Interviewer: The target is a UPF0033 domain-containing protein from Cycloclasticus: MKYDITLDAKGLNCPLPLLRLKQQLQKSSPGDIIKMLATDPASHLDVGVFIDKSNHQMLRHERDDDIQCFYIKVAD

The starting binder is a nanobody: QLQLVETGGGLVKPGGSLRLSCVVSGFSVSTNAMAWVRQAPGKELEWVSSIFGRTGFIYYEDSVKGRFTISTDNAKNTLYLQMSSLKPEDTAVYYCARLVNAFTRETYWGQGTQVTVSS

Predicted starting complex, target first:
Amino acid sequence: MKYDITLDAKGLNCPLPLLRLKQQLQKSSPGDIIKMLATDPASHLDVGVFIDKSNHQMLRHERDDDIQCFYIKVAD
Amino acid sequence: QLQLVETGGGLVKPGGSLRLSCVVSGFSVSTNAMAWVRQAPGKELEWVSSIFGRTGFIYYEDSVKGRFTISTDNAKNTLYLQMSSLKPEDTAVYYCARLVNAFTRETYWGQGTQVTVSS
Repeated sequence: MKYDITLDAKGLNCPLPLLRLKQQLQKSSPGDIIKMLATDPASHLDVGVFIDKSNHQMLRHERDDDIQCFYIKVAD
Repeated sequence: QLQLVETGGGLVKPGGSLRLSCVVSGFSVSTNAMAWVRQAPGKELEWVSSIFGRTGFIYYEDSVKGRFTISTDNAKNTLYLQMSSLKPEDTAVYYCARLVNAFTRETYWGQGTQVTVSS
């Protein structure tokens, strides 16, 4: 899937992946697609809740072994 | 006065099916992150499935993928878990949960419903 920004949060534990995502969203432009990588087993819950309470979109979630990949579209 | 009330548990033979229901009051399932969580005897909590109300994103734990289906009925403010091809390993108390805060993982729980898969 096409994306504009890679956010590598592998090896980080709660709440650091979310803090990194929040920081990246603040400096991203509307329509940007962020590919976020995380290895915390509960990342899908954390990212899911965070995006659900925002105006941003979750485009895709993939999981390959220990690595979870989220594609997030930055809201207008 | 938030309430989450689970029903639909019971005793079922391997290969069988059950549908769990969670009737919610005090908030809307359509705008909240909801989950089913289970705890087998002597085991840690396991996050079985989640549905995120605004985005529509759905998650399944690998061990239940293809066998369980999470859904909501927004008009009845109810969360469901359709369980098929049940195995003895699925024996647990199943809780309906509302995920409140991503940074702290604050969660509200129902009382749980027992599912027993046994010959």

Where do they meet?

Designer: Mostly on the target's helices, at L18, L19 and the stretch from H44 to K53, numbering each chain sequentially. The binder's CDR2 loop reaches from target D52 to the strand bearing M58 and H61, while CDR3 covers the area around target D46 and F50. All structures and outcomes here come from a prediction model, not from measurement.

Interviewer: What does R105->Y do in the binder's CDR3?

Designer: It scores below the parent sequence, meaning the best design so far. Arginine lies against target C14 and forms salt bridges with D40 and D46. The mutant cannot be placed reliably, but a neutral tyrosine would presumably forfeit that charge pairing.

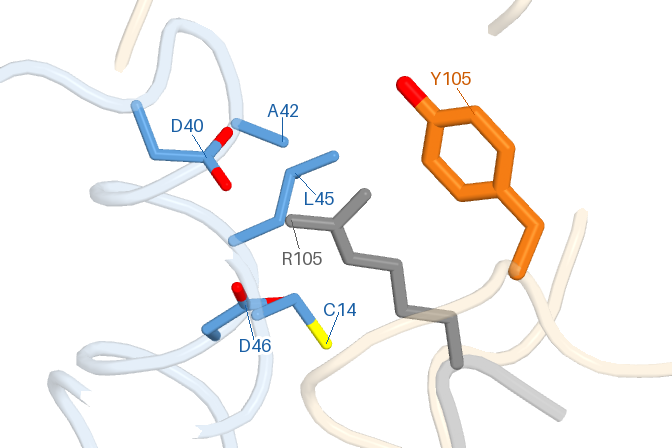
R105->Y laid onto the parent's pose near target C14, D40 and D46, with the old side chain gray, the new one orange and target residues blue. Dashes in these pictures mark polar contacts in a single prediction; a bond that most other predictions lack is treated as absent in the text.

Interviewer: And F52->Y in CDR2?

Designer: Computed binding is about unchanged, so F52 stays. Both rings rest against target G48, V49 and D52, though tyrosine drops the contact with L45. The added hydroxyl seems tolerated without contributing much.

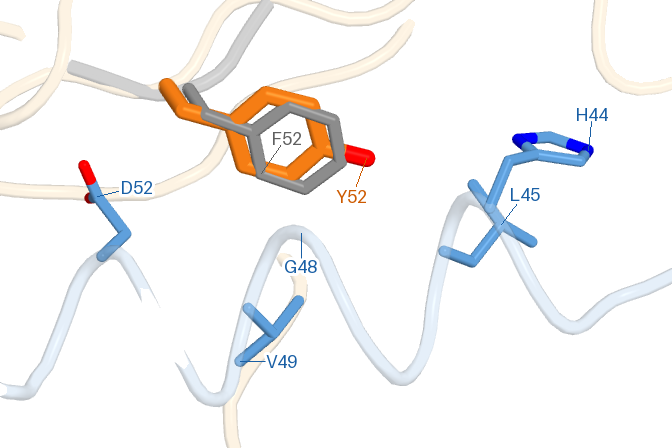
F52->Y beside target L45, G48, V49 and D52.

Interviewer: How about F103->I in CDR3?

Designer: That swap is expected to hurt. Phenylalanine meets a hydrophobic patch made of target L18, L19 and F50. The mutant's position is uncertain, but a smaller, branched side chain may cover that patch less well.

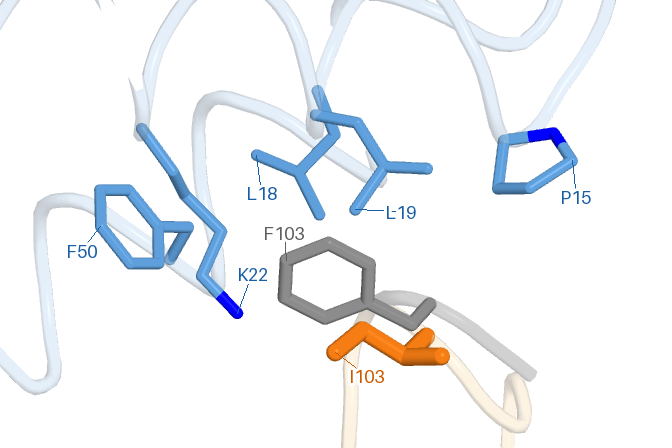
F103->I near target L18, L19 and F50.

Interviewer: What happens with A102->V/F103->L?

Designer: Computed binding goes down. Binder A102 sits against target D46, V49 and F50, next to the patch under F103. With two swaps and no dependable model of the complex, I can't separate added bulk at one position from the missing ring at the other.

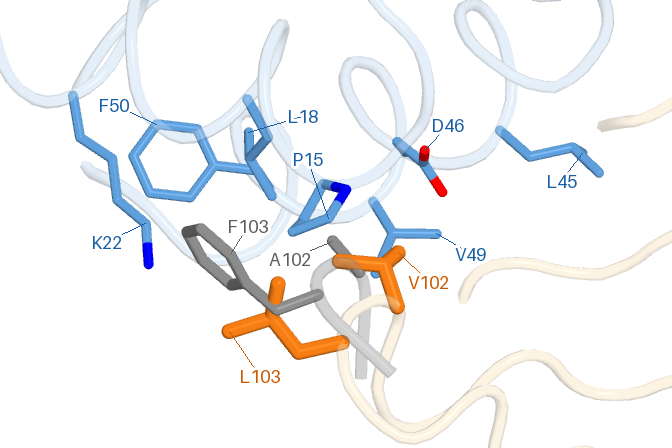
A102->V/F103->L with target L18, D46, V49 and F50.

Interviewer: And L99->G/V100->L, earlier in that loop?

Designer: The pair is computed to be unfavorable. In the parent sequence, L99 touches target V49 and the backbone of V100 hydrogen-bonds to target K53. Glycine removes a hydrophobic side chain and might loosen the loop, but the mutant's arrangement is unresolved and either swap could be responsible.

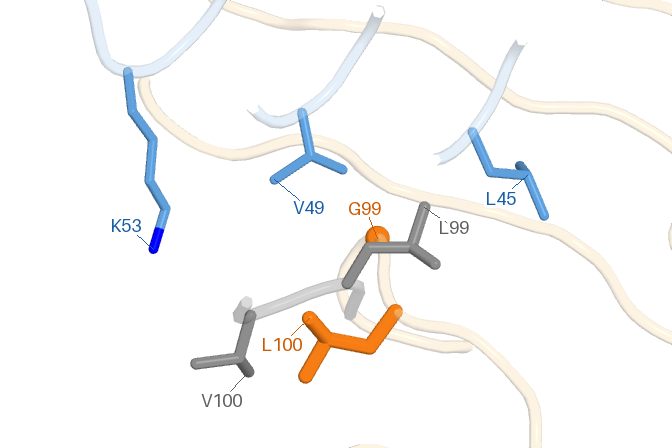
L99->G/V100->L laid onto the parent's pose near target L45, V49 and K53.

Interviewer: What about L99->V/A102->L?

Designer: This mutant scores below the parent sequence. Both original residues touch target V49, and A102 also meets target D46 and F50. Shortening one while enlarging the other may spoil the fit along the helix, though no reliable structure shows it.

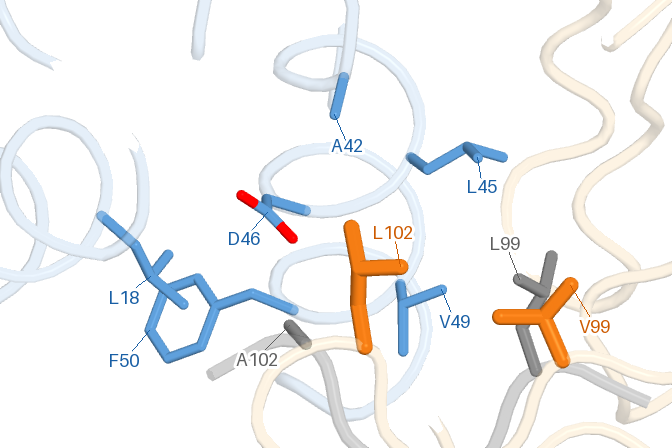
L99->V/A102->L beside target D46, V49 and F50.

Interviewer: How does F57->W/V100->I fare?

Designer: Computed binding goes up, and both swaps enter the parent sequence. In CDR2, W57 keeps phenylalanine's contacts with target M58 and H61 and adds H44 and G48. I100 only grazes target V49 and K53, without the earlier backbone hydrogen bond, while binder E61 gains a salt bridge to target R63. The larger ring spanning strand and helix is a plausible cause, but neither swap appears alone.

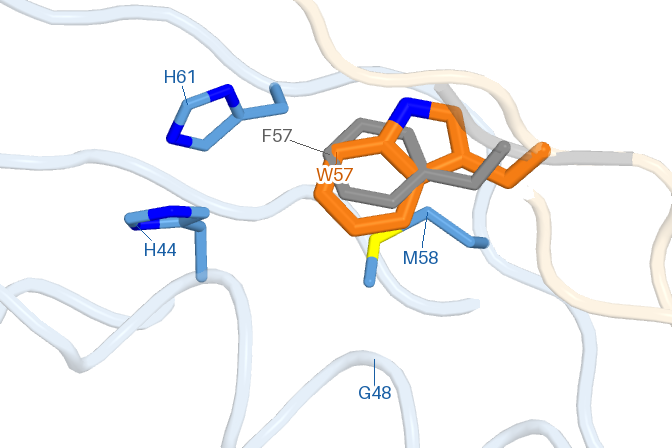
F57->W among target H44, G48, M58 and H61.

Interviewer: And Y59->T, nearby in CDR2?

Designer: It scores about level, so Y59 remains. Tyrosine touches target H44 and H61 and hydrogen-bonds to R63, whereas threonine keeps only H44. Binder E61 loses its salt bridge, but binder W47, F52 and F103 pick up target H44, L45 and P15, respectively, which may compensate.

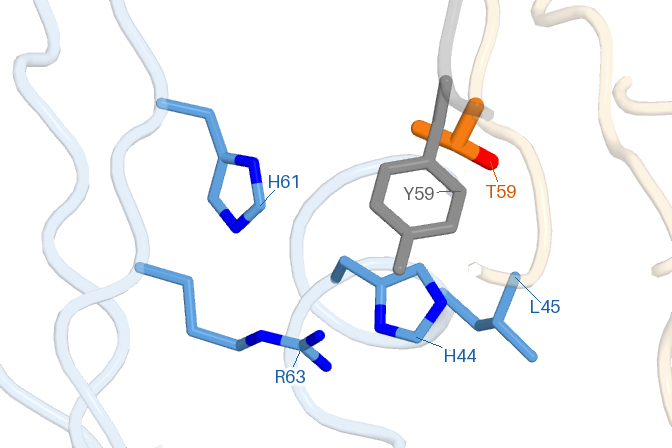
Y59->T near target H44, H61 and R63.

Interviewer: What does T55->K do in the same loop?

Designer: It is expected to hurt. Threonine sits against target I51 and D52, hydrogen-bonding to D52 through both side chain and backbone. Lysine reaches the backbone of target S54 and H56, but gives up the I51 contact and the side-chain bond to D52. Its binder neighbour R54 also loses its hold on target I51, S54 and N55, so lysine seems to disturb an existing network.

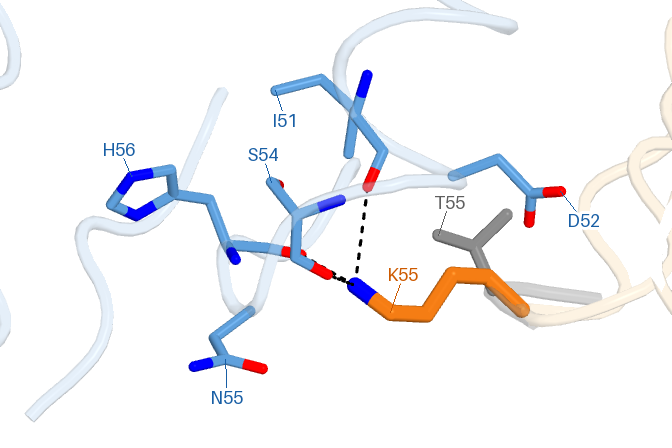
T55->K with target I51, D52, S54 and H56.

Interviewer: What about F103->L by itself?

Designer: Computed binding goes down. Of target L18, L19 and F50, leucine reaches only L18. Together with the isoleucine result, that suggests hydrophobicity alone is not enough, and that the ring's size and shape matter.

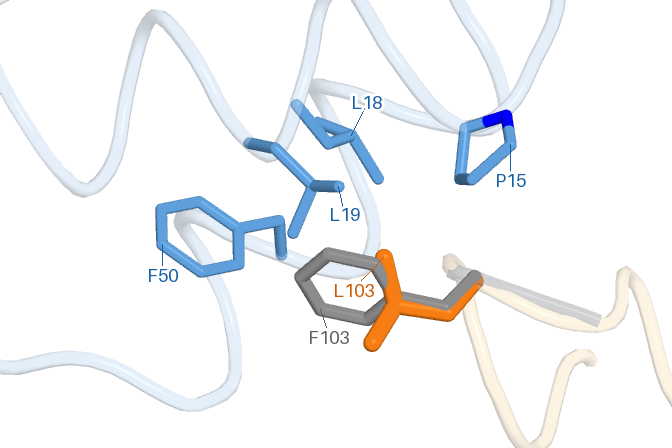
F103->L beside target L18, L19 and F50.

Interviewer: And S50->D/R54->T in CDR2?

Designer: The combination is computed to be unfavorable. Binder S50 only brushes target L45, and aspartate there gains a hydrogen bond to target H44. However, T54 lacks arginine's bonds to the backbone of target I51, D52, S54 and H56, keeping just its own backbone bond to D52. Binder G53 loses its bond to that aspartate too. Those losses probably outweigh the gain, though the swaps aren't separated.

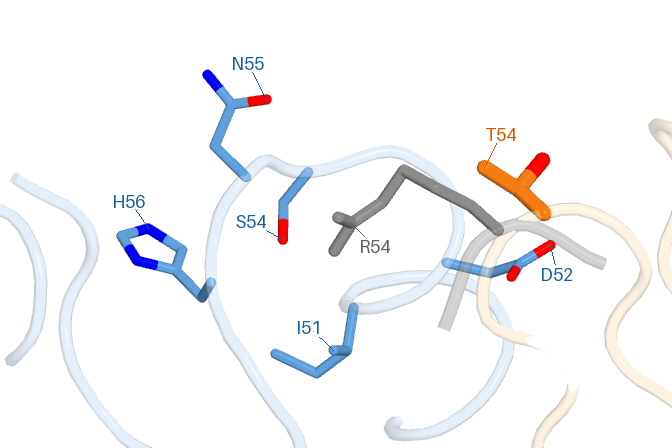
R54->T near target I51, D52, S54 and H56.

Interviewer: How does R54->N/A102->Y come out?

Designer: Far below the parent sequence, with no trustworthy placement. Asparagine is probably too short to reproduce arginine's bonds to the target backbone, and tyrosine may crowd target D46, V49 and F50 where alanine fits. Either or both could explain it.

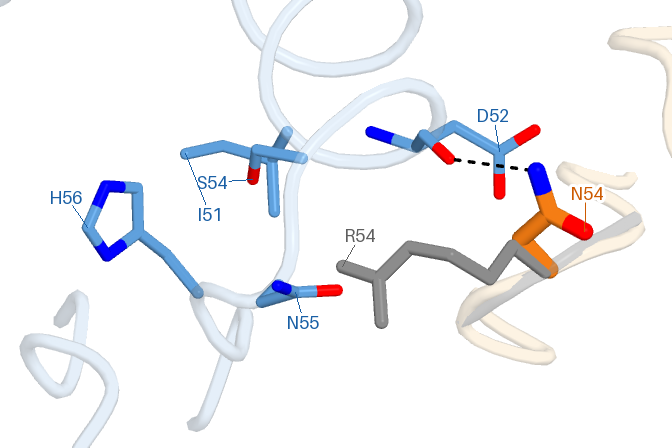
R54->N beside target I51, D52, S54 and H56.

Interviewer: And A102->P?

Designer: That swap is expected to help, and it joins the parent sequence. Proline keeps the contacts with target D46, V49 and F50 and adds L18, while binder F103 gains target P15. Its compact ring may fill the space while steadying CDR3, since proline restricts backbone motion.

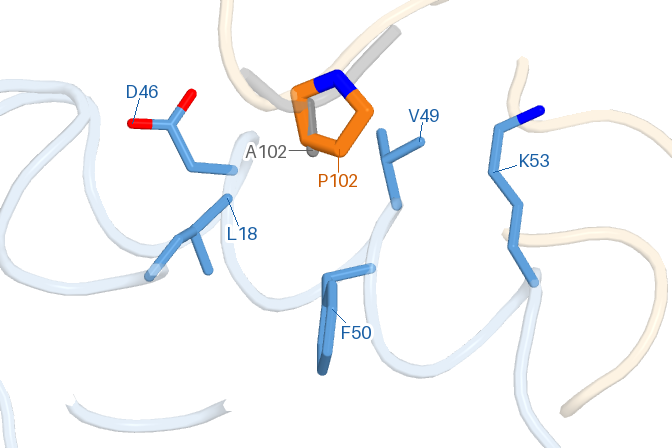
A102->P among target L18, D46, V49 and F50.

Interviewer: What does F103->L do with that proline beside it?

Designer: Computed binding goes down sharply. Phenylalanine now spans target P15, L18, L19 and F50, but leucine retains only L18 and L19. With either neighbour, leucine misses target F50, so contact between the aromatic rings may be important.

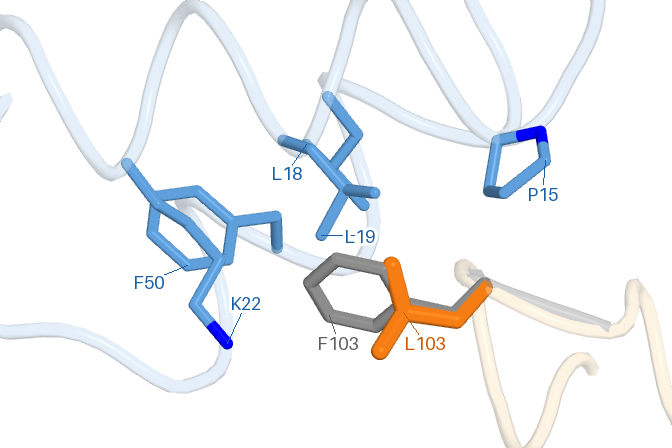
F103->L with target P15, L18, L19 and F50.

Interviewer: What about Y59->T/P102->Y?

Designer: It is computed to be strongly unfavorable, and the complex is too uncertain to read new contacts from. Y59->T alone makes little difference in an earlier parent sequence, so suspicion falls on Y102. It may be too large for proline's place among target L18, D46, V49 and F50.

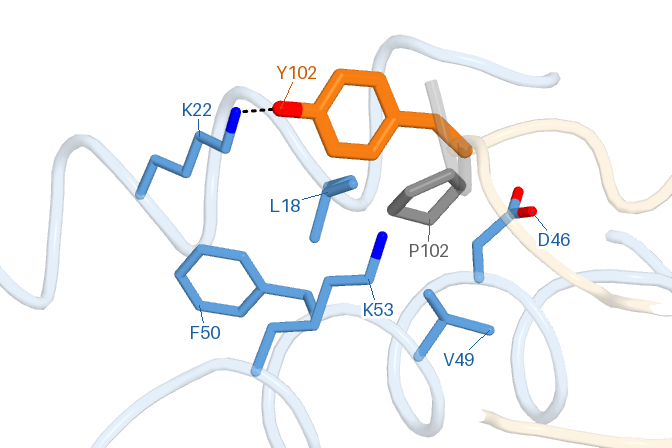
P102->Y near target L18, D46, V49 and F50.

Interviewer: And F52->W?

Designer: This mutant scores far below the parent sequence. F52 lies against the target helix at G48, V49 and D52. Tryptophan yields no convincing arrangement, but since tyrosine is tolerated, I infer that a single ring fits and a fused pair is too wide.

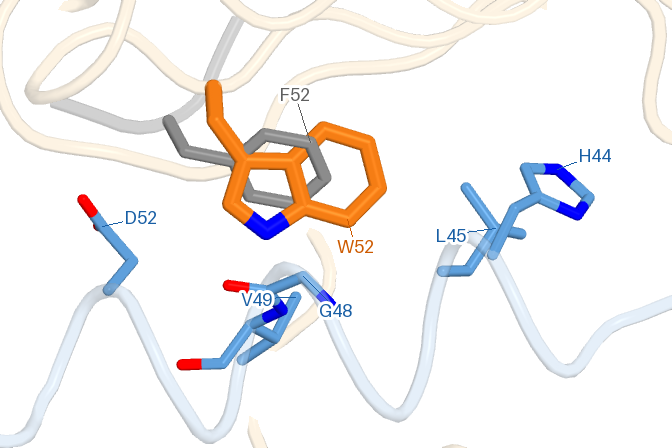
F52->W beside target G48, V49 and D52.

Interviewer: How does N32->S/Y59->D fare?

Designer: It scores above the parent sequence, and both swaps carry forward. Binder position 32, in CDR1, only skims target D52 either way. D59 trades tyrosine's contacts with target H44 and H61, and its hydrogen bond to R63, for a salt bridge with that arginine. Binder W47 and F52 also gain target H44 and L45, respectively. The charge pairing is a likely contributor, although S32 cannot be ruled out.

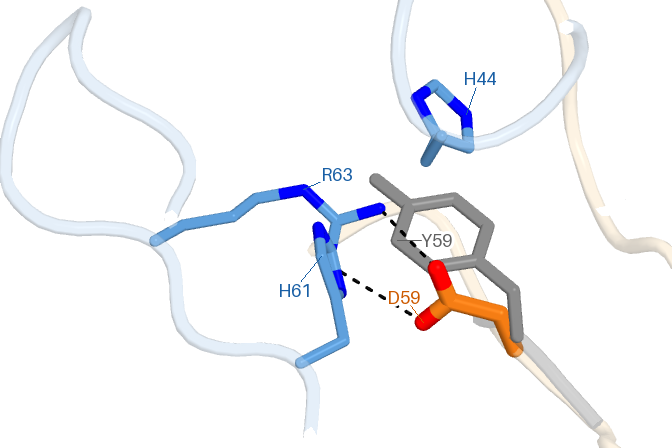
Y59->D with target H44, H61 and R63.

Interviewer: What happens with R105->E?

Designer: It is expected to hurt badly. Arginine touches target C14 and pairs with D40 and D46. The mutant has no well-defined position, but glutamate would bring a negative charge to two acidic residues, presumably replacing attraction with repulsion.

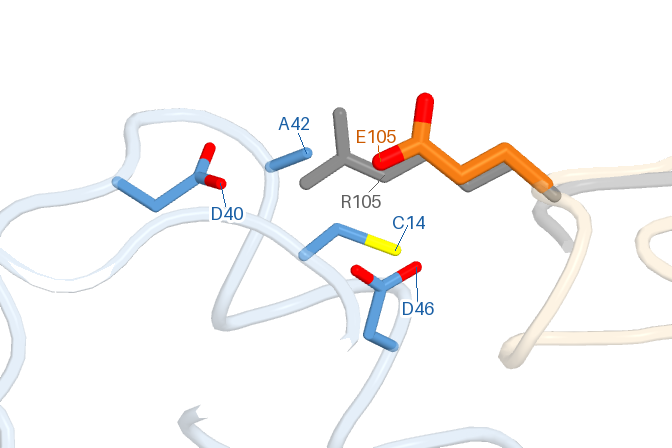
R105->E near target C14, D40 and D46.

Interviewer: And T55->Y/P102->V?

Designer: Computed binding drops a long way. Tyrosine may not reproduce threonine's side-chain bond to target D52, and valine lacks proline's constraint beside target L18 and F50. Without a reliable structure, the two effects can't be told apart.

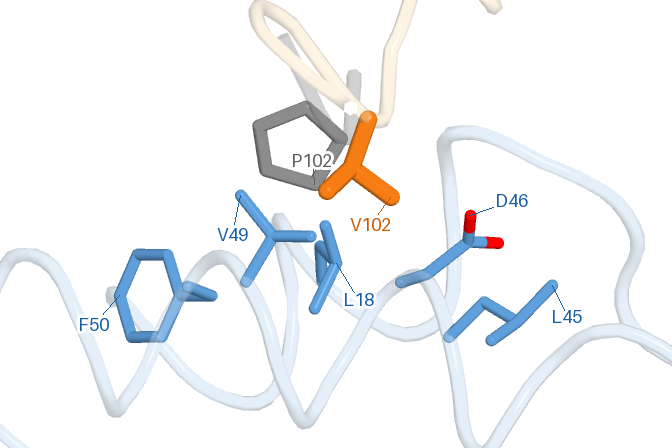
P102->V laid onto the parent's pose near target L18, D46, V49 and F50.

Interviewer: Which design ranks highest overall?

Designer: The one carrying N32->S/F57->W/Y59->D/V100->I/A102->P, which scores far above the start and has a confidently predicted interface: QLQLVETGGGLVKPGGSLRLSCVVSGFSVSTSAMAWVRQAPGKELEWVSSIFGRTGWIDYEDSVKGRFTISTDNAKNTLYLQMSSLKPEDTAVYYCARLINPFTRETYWGQGTQVTVSS

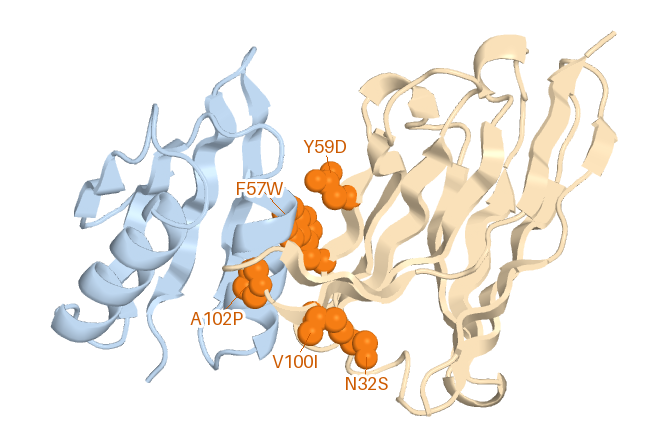
The final complex, with the target pale blue, the binder pale orange and side chains that differ from the start as orange spheres.

Interviewer: So what does this target want from a binder?

Designer: In CDR3, the predictions favor arginine at 105 for target D40 and D46, phenylalanine at 103 for the patch of target P15, L18, L19 and F50, and a compact proline at 102. Binder L99 adds hydrophobic contact with the helix.

In CDR2, they favor a single aromatic ring at 52, with G53, R54 and T55 hydrogen-bonding around target D52. Tryptophan at 57, spanning helix and strand, and aspartate at 59, facing target R63, also look suitable, though each is supported only as part of a pair.

They argue against removing or reversing the charge at binder position 105, putting leucine or isoleucine at 103, tyrosine at 102 or tryptophan at 52, and disturbing the hydrogen bonds of R54 and T55.